Mutating a nanobody against a DNA repair methyltransferase

Our target is the methylated-DNA--protein-cysteine methyltransferase from Chloroflexota.

Here is its sequence: MKISVTRVSATPLGPVWVAVGEKGLLAVHTHGEQDAFLGDLQRRFPQAEIAWDTPPALAAGRQIQEYLSGEREQFDIPIDWSVLTPFQRAVLQQTFAIPRGETRTYGEIAAAVGKPRAARAVGRAQATNPMPIVIPCHRVVARDGSLHGYGGFNGLETKAWLLRLEGALE

Here is our starting nanobody, numbered sequentially along the chain: EVQLVESGGGLVQPGGSLTLSCAASGFTFSRSMMAWYRQAPGKKRELVAAINRRGIPLYMDSVKGRFTISRDNAKNSVYLQMNSLRAEDTAVYYCARFSTGDYDEISWGQGTLVTVSS

Folding the sequences together gives this model.
Amino acid sequence: MKISVTRVSATPLGPVWVAVGEKGLLAVHTHGEQDAFLGDLQRRFPQAEIAWDTPPALAAGRQIQEYLSGEREQFDIPIDWSVLTPFQRAVLQQTFAIPRGETRTYGEIAAAVGKPRAARAVGRAQATNPMPIVIPCHRVVARDGSLHGYGGFNGLETKAWLLRLEGALE
Amino acid sequence: EVQLVESGGGLVQPGGSLTLSCAASGFTFSRSMMAWYRQAPGKKRELVAAINRRGIPLYMDSVKGRFTISRDNAKNSVYLQMNSLRAEDTAVYYCARFSTGDYDEISWGQGTLVTVSS
Repeated sequence: MKISVTRVSATPLGPVWVAVGEKGLLAVHTHGEQDAFLGDLQRRFPQAEIAWDTPPALAAGRQIQEYLSGEREQFDIPIDWSVLTPFQRAVLQQTFAIPRGETRTYGEIAAAVGKPRAARAVGRAQATNPMPIVIPCHRVVARDGSLHGYGGFNGLETKAWLLRLEGALE
Repeated sequence: EVQLVESGGGLVQPGGSLTLSCAASGFTFSRSMMAWYRQAPGKKRELVAAINRRGIPLYMDSVKGRFTISRDNAKNSVYLQMNSLRAEDTAVYYCARFSTGDYDEISWGQGTLVTVSS
């Protein structure tokens, strides 16, 4: 299995690492170091061959940088959904469907996947989202509008910032 | 050539206020994301605040509520209003510009020193 990877350094979130496989995007890391990023890929894809700065990863990284700058409002990056467990896939597909500028509650996502009592499990699926920003877990908020948590750089401030960038929060 | 010229640094007492300015040239300012970073002695350079091309600010937790970043596209300038200053805010403050397009580059000014001391 061949995986294209890159590091995007020029972002206010610090370095962003991106991994793209043959079927699409595999990972976006907005926190931590290169060793943590590569270690995660090796655990998930132990037979993978890593290629740095090849076109698939460079194209995805450019779109992420453009999105954070406000230049881009939509991604044209295929996502490899096959790398997710069935429950996380269902949750993150519902999350992916949330339009830019809108939010949903954890309970609404739970209901949409046919498990209306599973808001806490939905929260865990969001917190372990391997492709944040592109799969917009930041668009899922608590019923009272509170943001709860965000696993990326600078935590809740980044979540709030992404929502403001998208016009979903003032 | 990208140029970022900071001004407004100086000595200020704890609890005081200071406004930093950055005059920019050599690029399309209105299309760039801008930031302030700082570097205290013996520490790594760290983000303080950033502002995207649409004027949406991002703050580090340590400065949120005390600092305000703003931009003036007509004057090609970015500002940092610093209120309620603390000793730990003592650092050299750098204006930064994030590249656009295919380049992955941060451009830096020369820095302006802020000293918060009794």

Every structure and binding effect we discuss is inferred by computation rather than observed.

We begin with L58Y in the binder's CDR2, which leaves us a far weaker predicted binder. The leucine rests against target P12, E157 and W161, whereas the tyrosine version cannot be placed reliably, so we have no new contacts to explain the loss. The starting design remains our template, the best design so far.

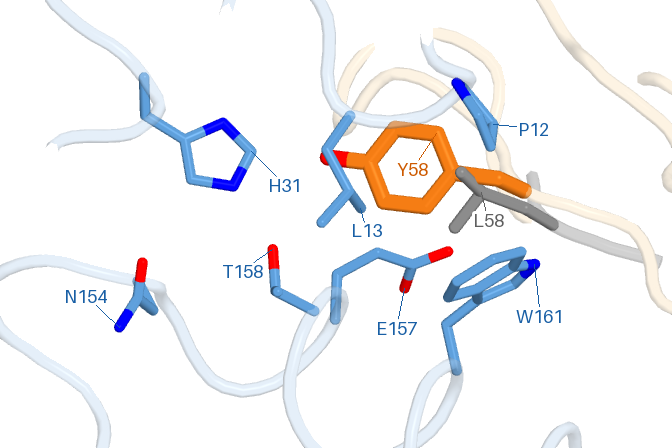
L58Y, with the old side chain gray, the new one orange, and target residues including P12, E157 and W161 blue. Throughout, dashed lines are the polar contacts of just the one model drawn; some don't hold up in repeat predictions, and the text doesn't count them.

Once R53H is introduced in CDR2, predicted binding becomes much weaker. The arginine pairs backbones with target S69 and lies along S69, G70 and E71. Histidine still hydrogen-bonds to S69 but packs only against G70, and binder L47 and A50 lose their hold on target P12. Perhaps a ring follows this loop less well than a long, flexible chain.

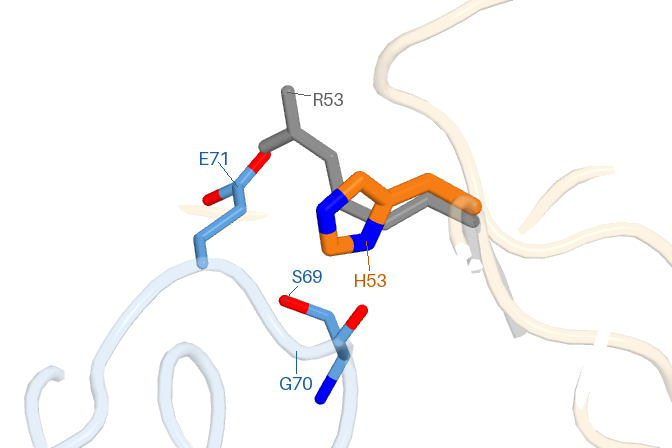
R53H beside target S69, G70 and E71.

We flag I106H, in CDR3, for a possible large loss of predicted affinity. The isoleucine sits against target A10, and with histidine no dependable pose emerges. That small nonpolar contact may suit an aliphatic side chain better than a polar ring.

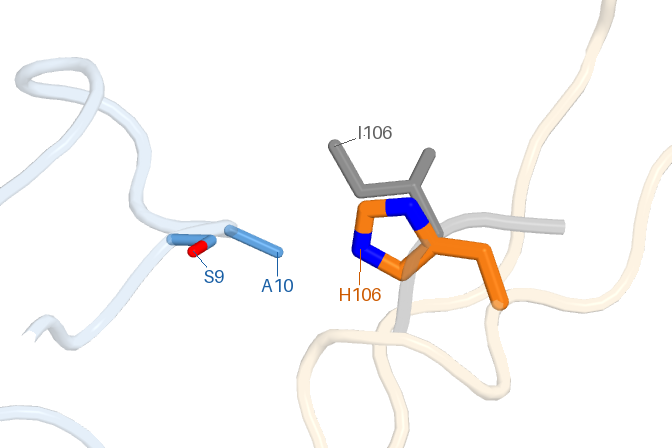
I106H near target S9 and A10.

If M33Q, in CDR1, is tested, we expect it to come out far behind the template. Methionine nestles among target P12, L68, S69 and W161. Glutamine is similar in length but gives no convincing complex, plausibly because its amide is costly to bury in such greasy surroundings.

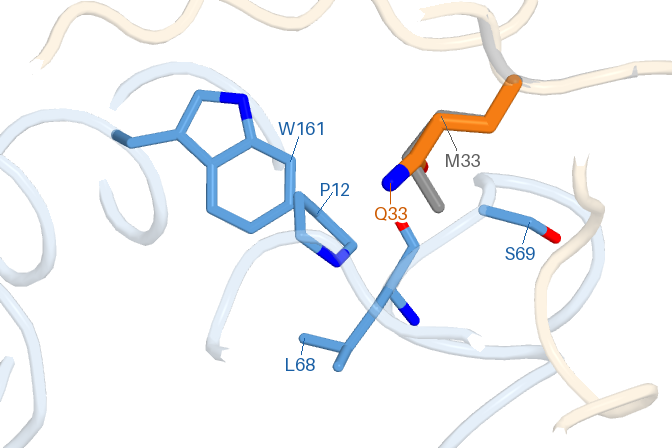
M33Q laid onto the template's pose, with target P12, L68, S69 and W161.

Carrying Y103K in CDR3, the modelled complex appears more stable than the template. Both side chains only graze target Q65, and binder M33 loses its contact with target W161, so the contacts don't explain the gain. We carry K103 forward in a new template.

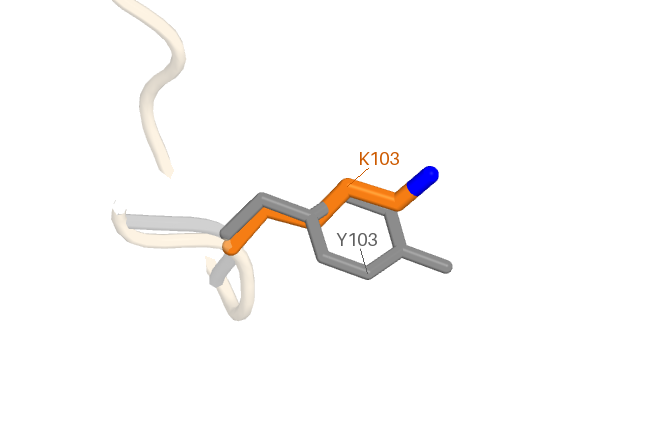
Y103K, with no target residue near enough to draw.

On this template, L58Y leaves us a binder predicted to be about equally good. Leucine touches target P12 and W161. Tyrosine also reaches L13, N154, E157 and T158, and hydrogen-bonds to N154 and T158. Notice that richer contacts need not mean a better design. The template keeps its leucine.

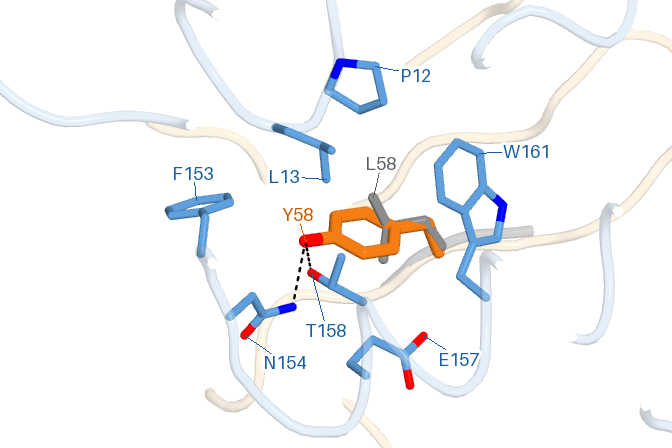
L58Y among target P12, L13, N154, T158 and W161.

Once F98N is introduced in CDR3, the nanobody becomes a much weaker predicted binder. Phenylalanine covers target A10, T11 and P12, while the asparagine version finds no reliable position. A small polar amide probably cannot replace that broad ring surface.

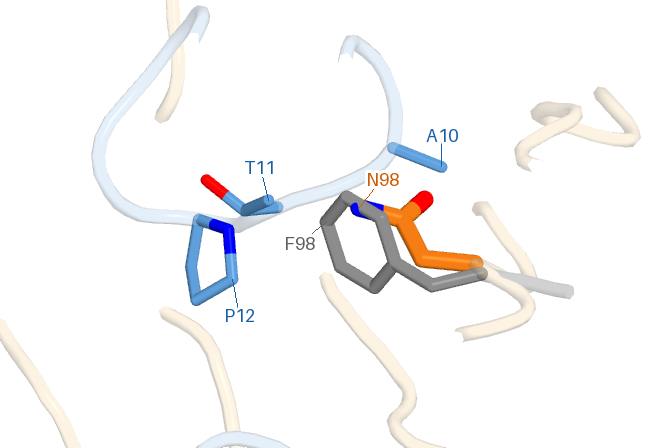
F98N laid onto the template's pose, with target A10, T11 and P12.

Now take L58Y, F98Y and D102P together, which we flag for a possible gain in predicted affinity. Binder Y58 again spreads beyond target P12 and W161 and hydrogen-bonds to N154 and T158. Y98 covers target A10, T11 and P12 as phenylalanine did. P102 brushes target R62, where the aspartate had no lasting contact. This design alone cannot apportion the credit, and all three mutations enter the template.

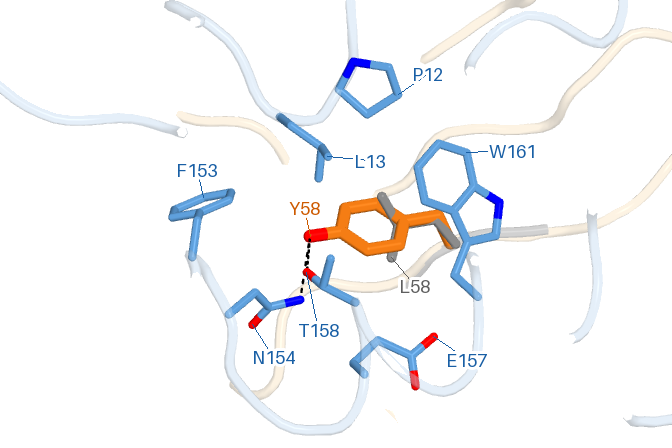
L58Y with target P12, L13, N154, T158 and W161.

If the reversal Y58L is tested, it should, by prediction, fall behind the template. Leucine retreats to target P12 and W161, giving up the hydrogen bonds to N154 and T158. This isolates position 58: tyrosine helps here, so we keep it. We have now seen the same tyrosine be harmful, neutral and helpful, depending on the rest of the binder.

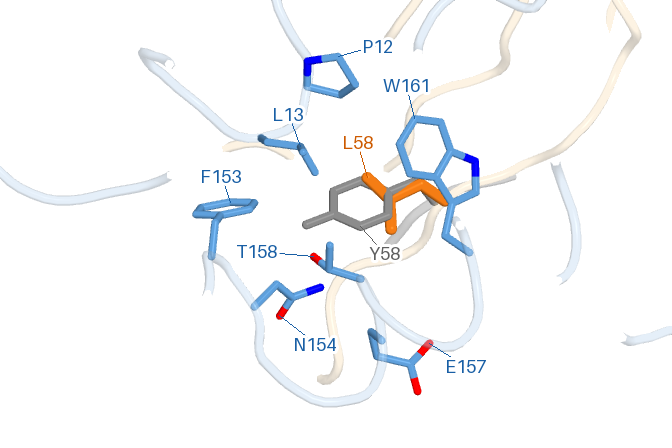
Y58L with target P12, N154, T158 and W161.

Carrying R53Y, the computed complex appears far less stable than the template. Here the arginine only skims target S69 and E71, yet tyrosine leaves no trustworthy pose. Such light contacts hardly explain the loss, though histidine and tyrosine together suggest that rings fit this position poorly.

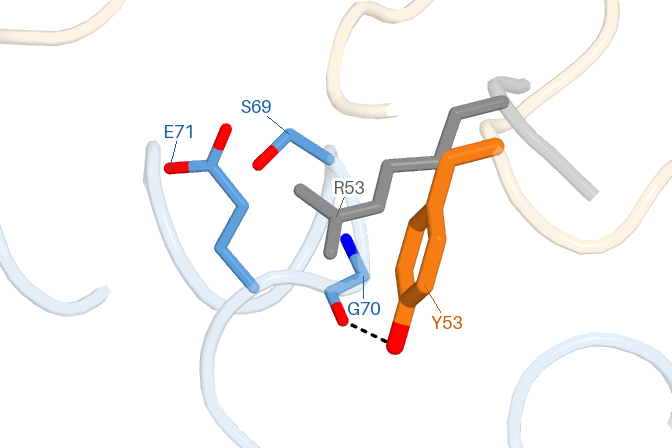
R53Y beside target S69, G70 and E71.

Y98K leaves us a far weaker binder in the prediction. The ring lies across target A10, T11 and P12, and with lysine the model cannot settle on a complex. As with asparagine, the likely problem is losing a flat aromatic face against this loop.

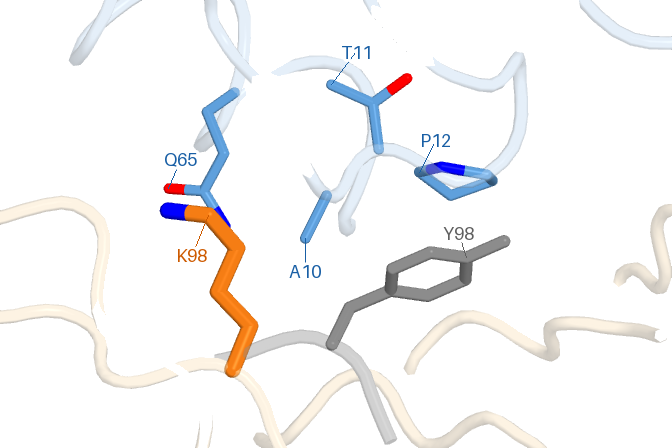
Y98K with target A10, T11, P12 and Q65.

Once K103L is introduced, modelled binding becomes much weaker. In this template the lysine's backbone hydrogen-bonds to target Q65, while leucine makes no persistent contact. Leucine has the same backbone atoms, so the effect may be indirect, with a hydrophobic side chain changing how CDR3 sits.

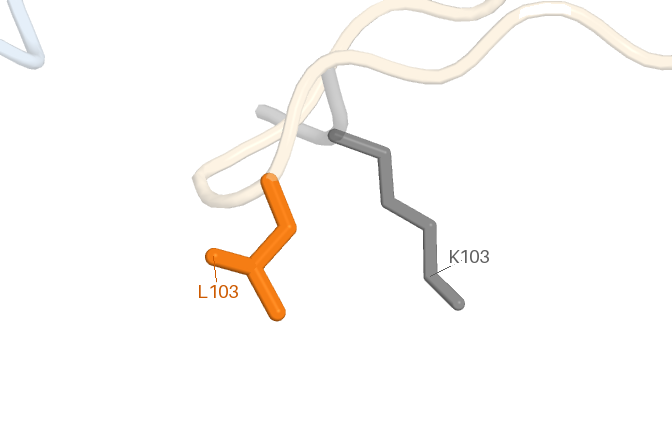
K103L, with the template laid onto the new pose and no target residue near enough to draw.

We flag P102E for a possible loss of predicted affinity. You might expect glutamate to pair with target R62, but like proline it makes only glancing contact. Proline's rigidity may help shape CDR3, although the contacts don't establish that. P102 stays.

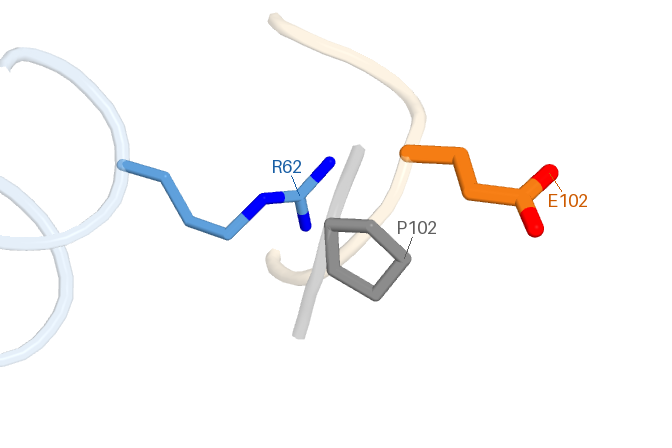
P102E near target R62.

If D104I, in CDR3, is tested, it is expected to trail the template by a wide margin. The aspartate lies against target V8 and S9 and hydrogen-bonds to the backbone of S9 and A10. Isoleucine's side chain cannot make those bonds, which may be why it yields no credible pose.

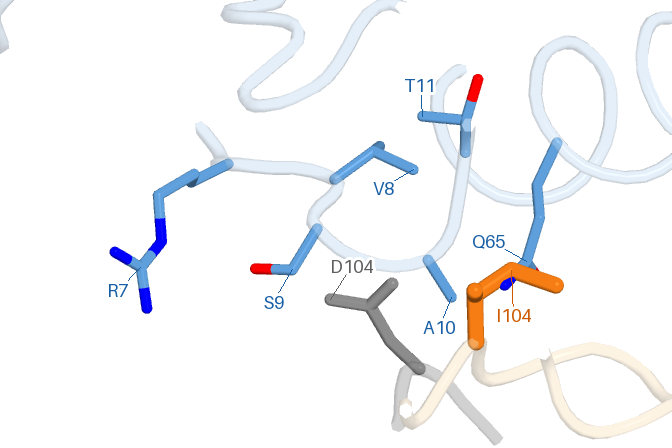
D104I laid onto the template's pose, with target residues including V8, S9 and A10.

Carrying S99G in CDR3, the predicted complex appears more stable than the template. Serine scarcely reaches target A10 and Q65, whereas glycine forms a backbone hydrogen bond to Q65. Binder N52 and R53 gain hydrogen bonds to the backbone of target L68 and S69, though binder M33 and D104 give up some contacts. Glycine's freedom may let the loops settle more closely, and G99 joins the template.

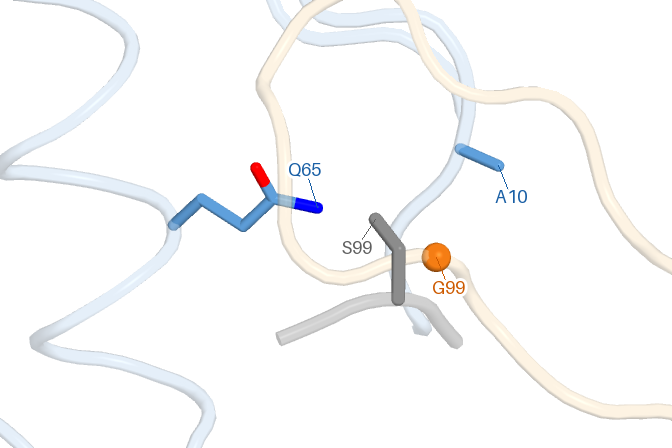
S99G with target A10 and Q65.

G101D, also in CDR3, leaves predicted binding about as good as before. Glycine's backbone hydrogen bond to target Q65 gives way to a salt bridge between the aspartate and target R62. It looks like an even trade, and we keep G101.

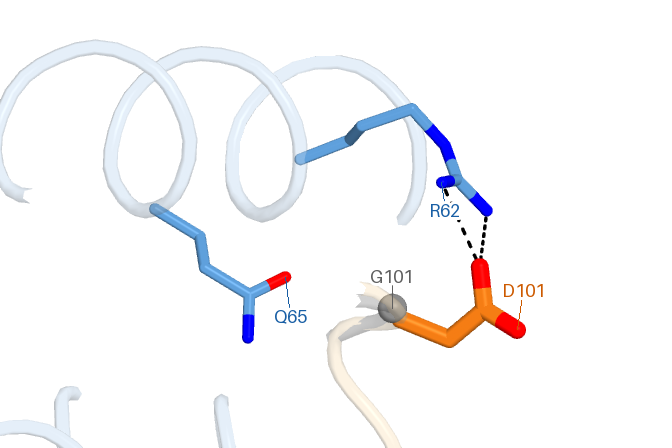
G101D with target R62 and Q65.

Once K103Y is introduced, restoring the original residue, the nanobody becomes a far weaker predicted binder. In the current template, lysine forms a salt bridge with target D53, hydrogen-bonds to the backbone of target R7, bonds through its own backbone to target S9, and touches the target's L58. Tyrosine merely rests against target T6 and L58. Together with the leucine result, this suggests that the position prefers a flexible, positively charged side chain.

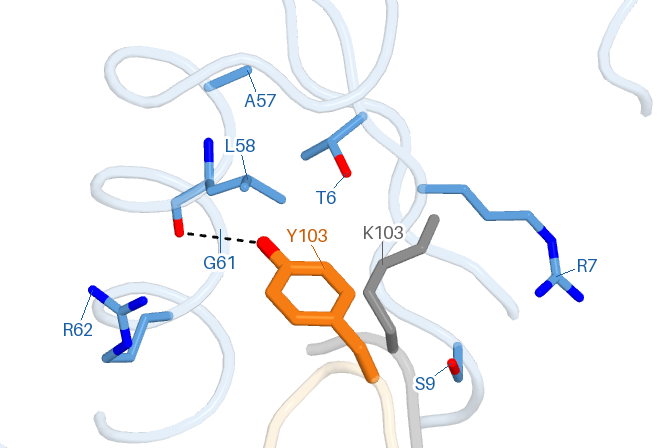
K103Y with target residues including T6, R7, S9 and L58.

Our best design therefore carries L58Y, F98Y, S99G, D102P and Y103K. It is predicted to bind far better than the start, with a confidently modelled interface.

Here is its sequence: EVQLVESGGGLVQPGGSLTLSCAASGFTFSRSMMAWYRQAPGKKRELVAAINRRGIPYYMDSVKGRFTISRDNAKNSVYLQMNSLRAEDTAVYYCARYGTGPKDEISWGQGTLVTVSS

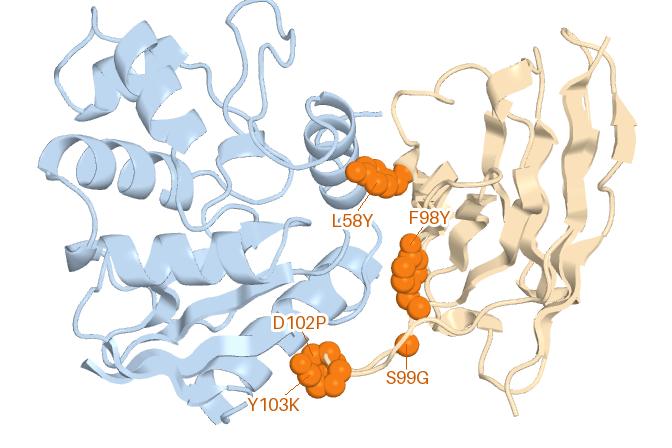
The whole complex, with the target pale blue, the binder pale orange, and side chains that differ from the start as orange spheres.

So what does this target want from a binder? The predictions favor nonpolar and aromatic cover around target P12: methionine at binder position 33, an aromatic ring at 98 and, given the right CDR3, tyrosine at 58, which also hydrogen-bonds to target N154 and T158. Nearby, they favor isoleucine at 106 against target A10. They also favor long, positive side chains, with arginine at 53 along target S69 to E71 and lysine at 103 reaching target R7 and D53. Glycine at 99 and proline at 102 seem to help the CDR3 backbone meet target Q65 and S9.

The predictions argue against polar replacements at binder positions 33 and 106, losing the ring at 98, adding a ring at 53, glutamate at 102, and leucine or tyrosine at 103. They also disfavor isoleucine at 104, at least where the aspartate bonds to the target's backbone. And they suggest judging each mutation in its own template, since the same side chain can fare very differently as the binder around it changes.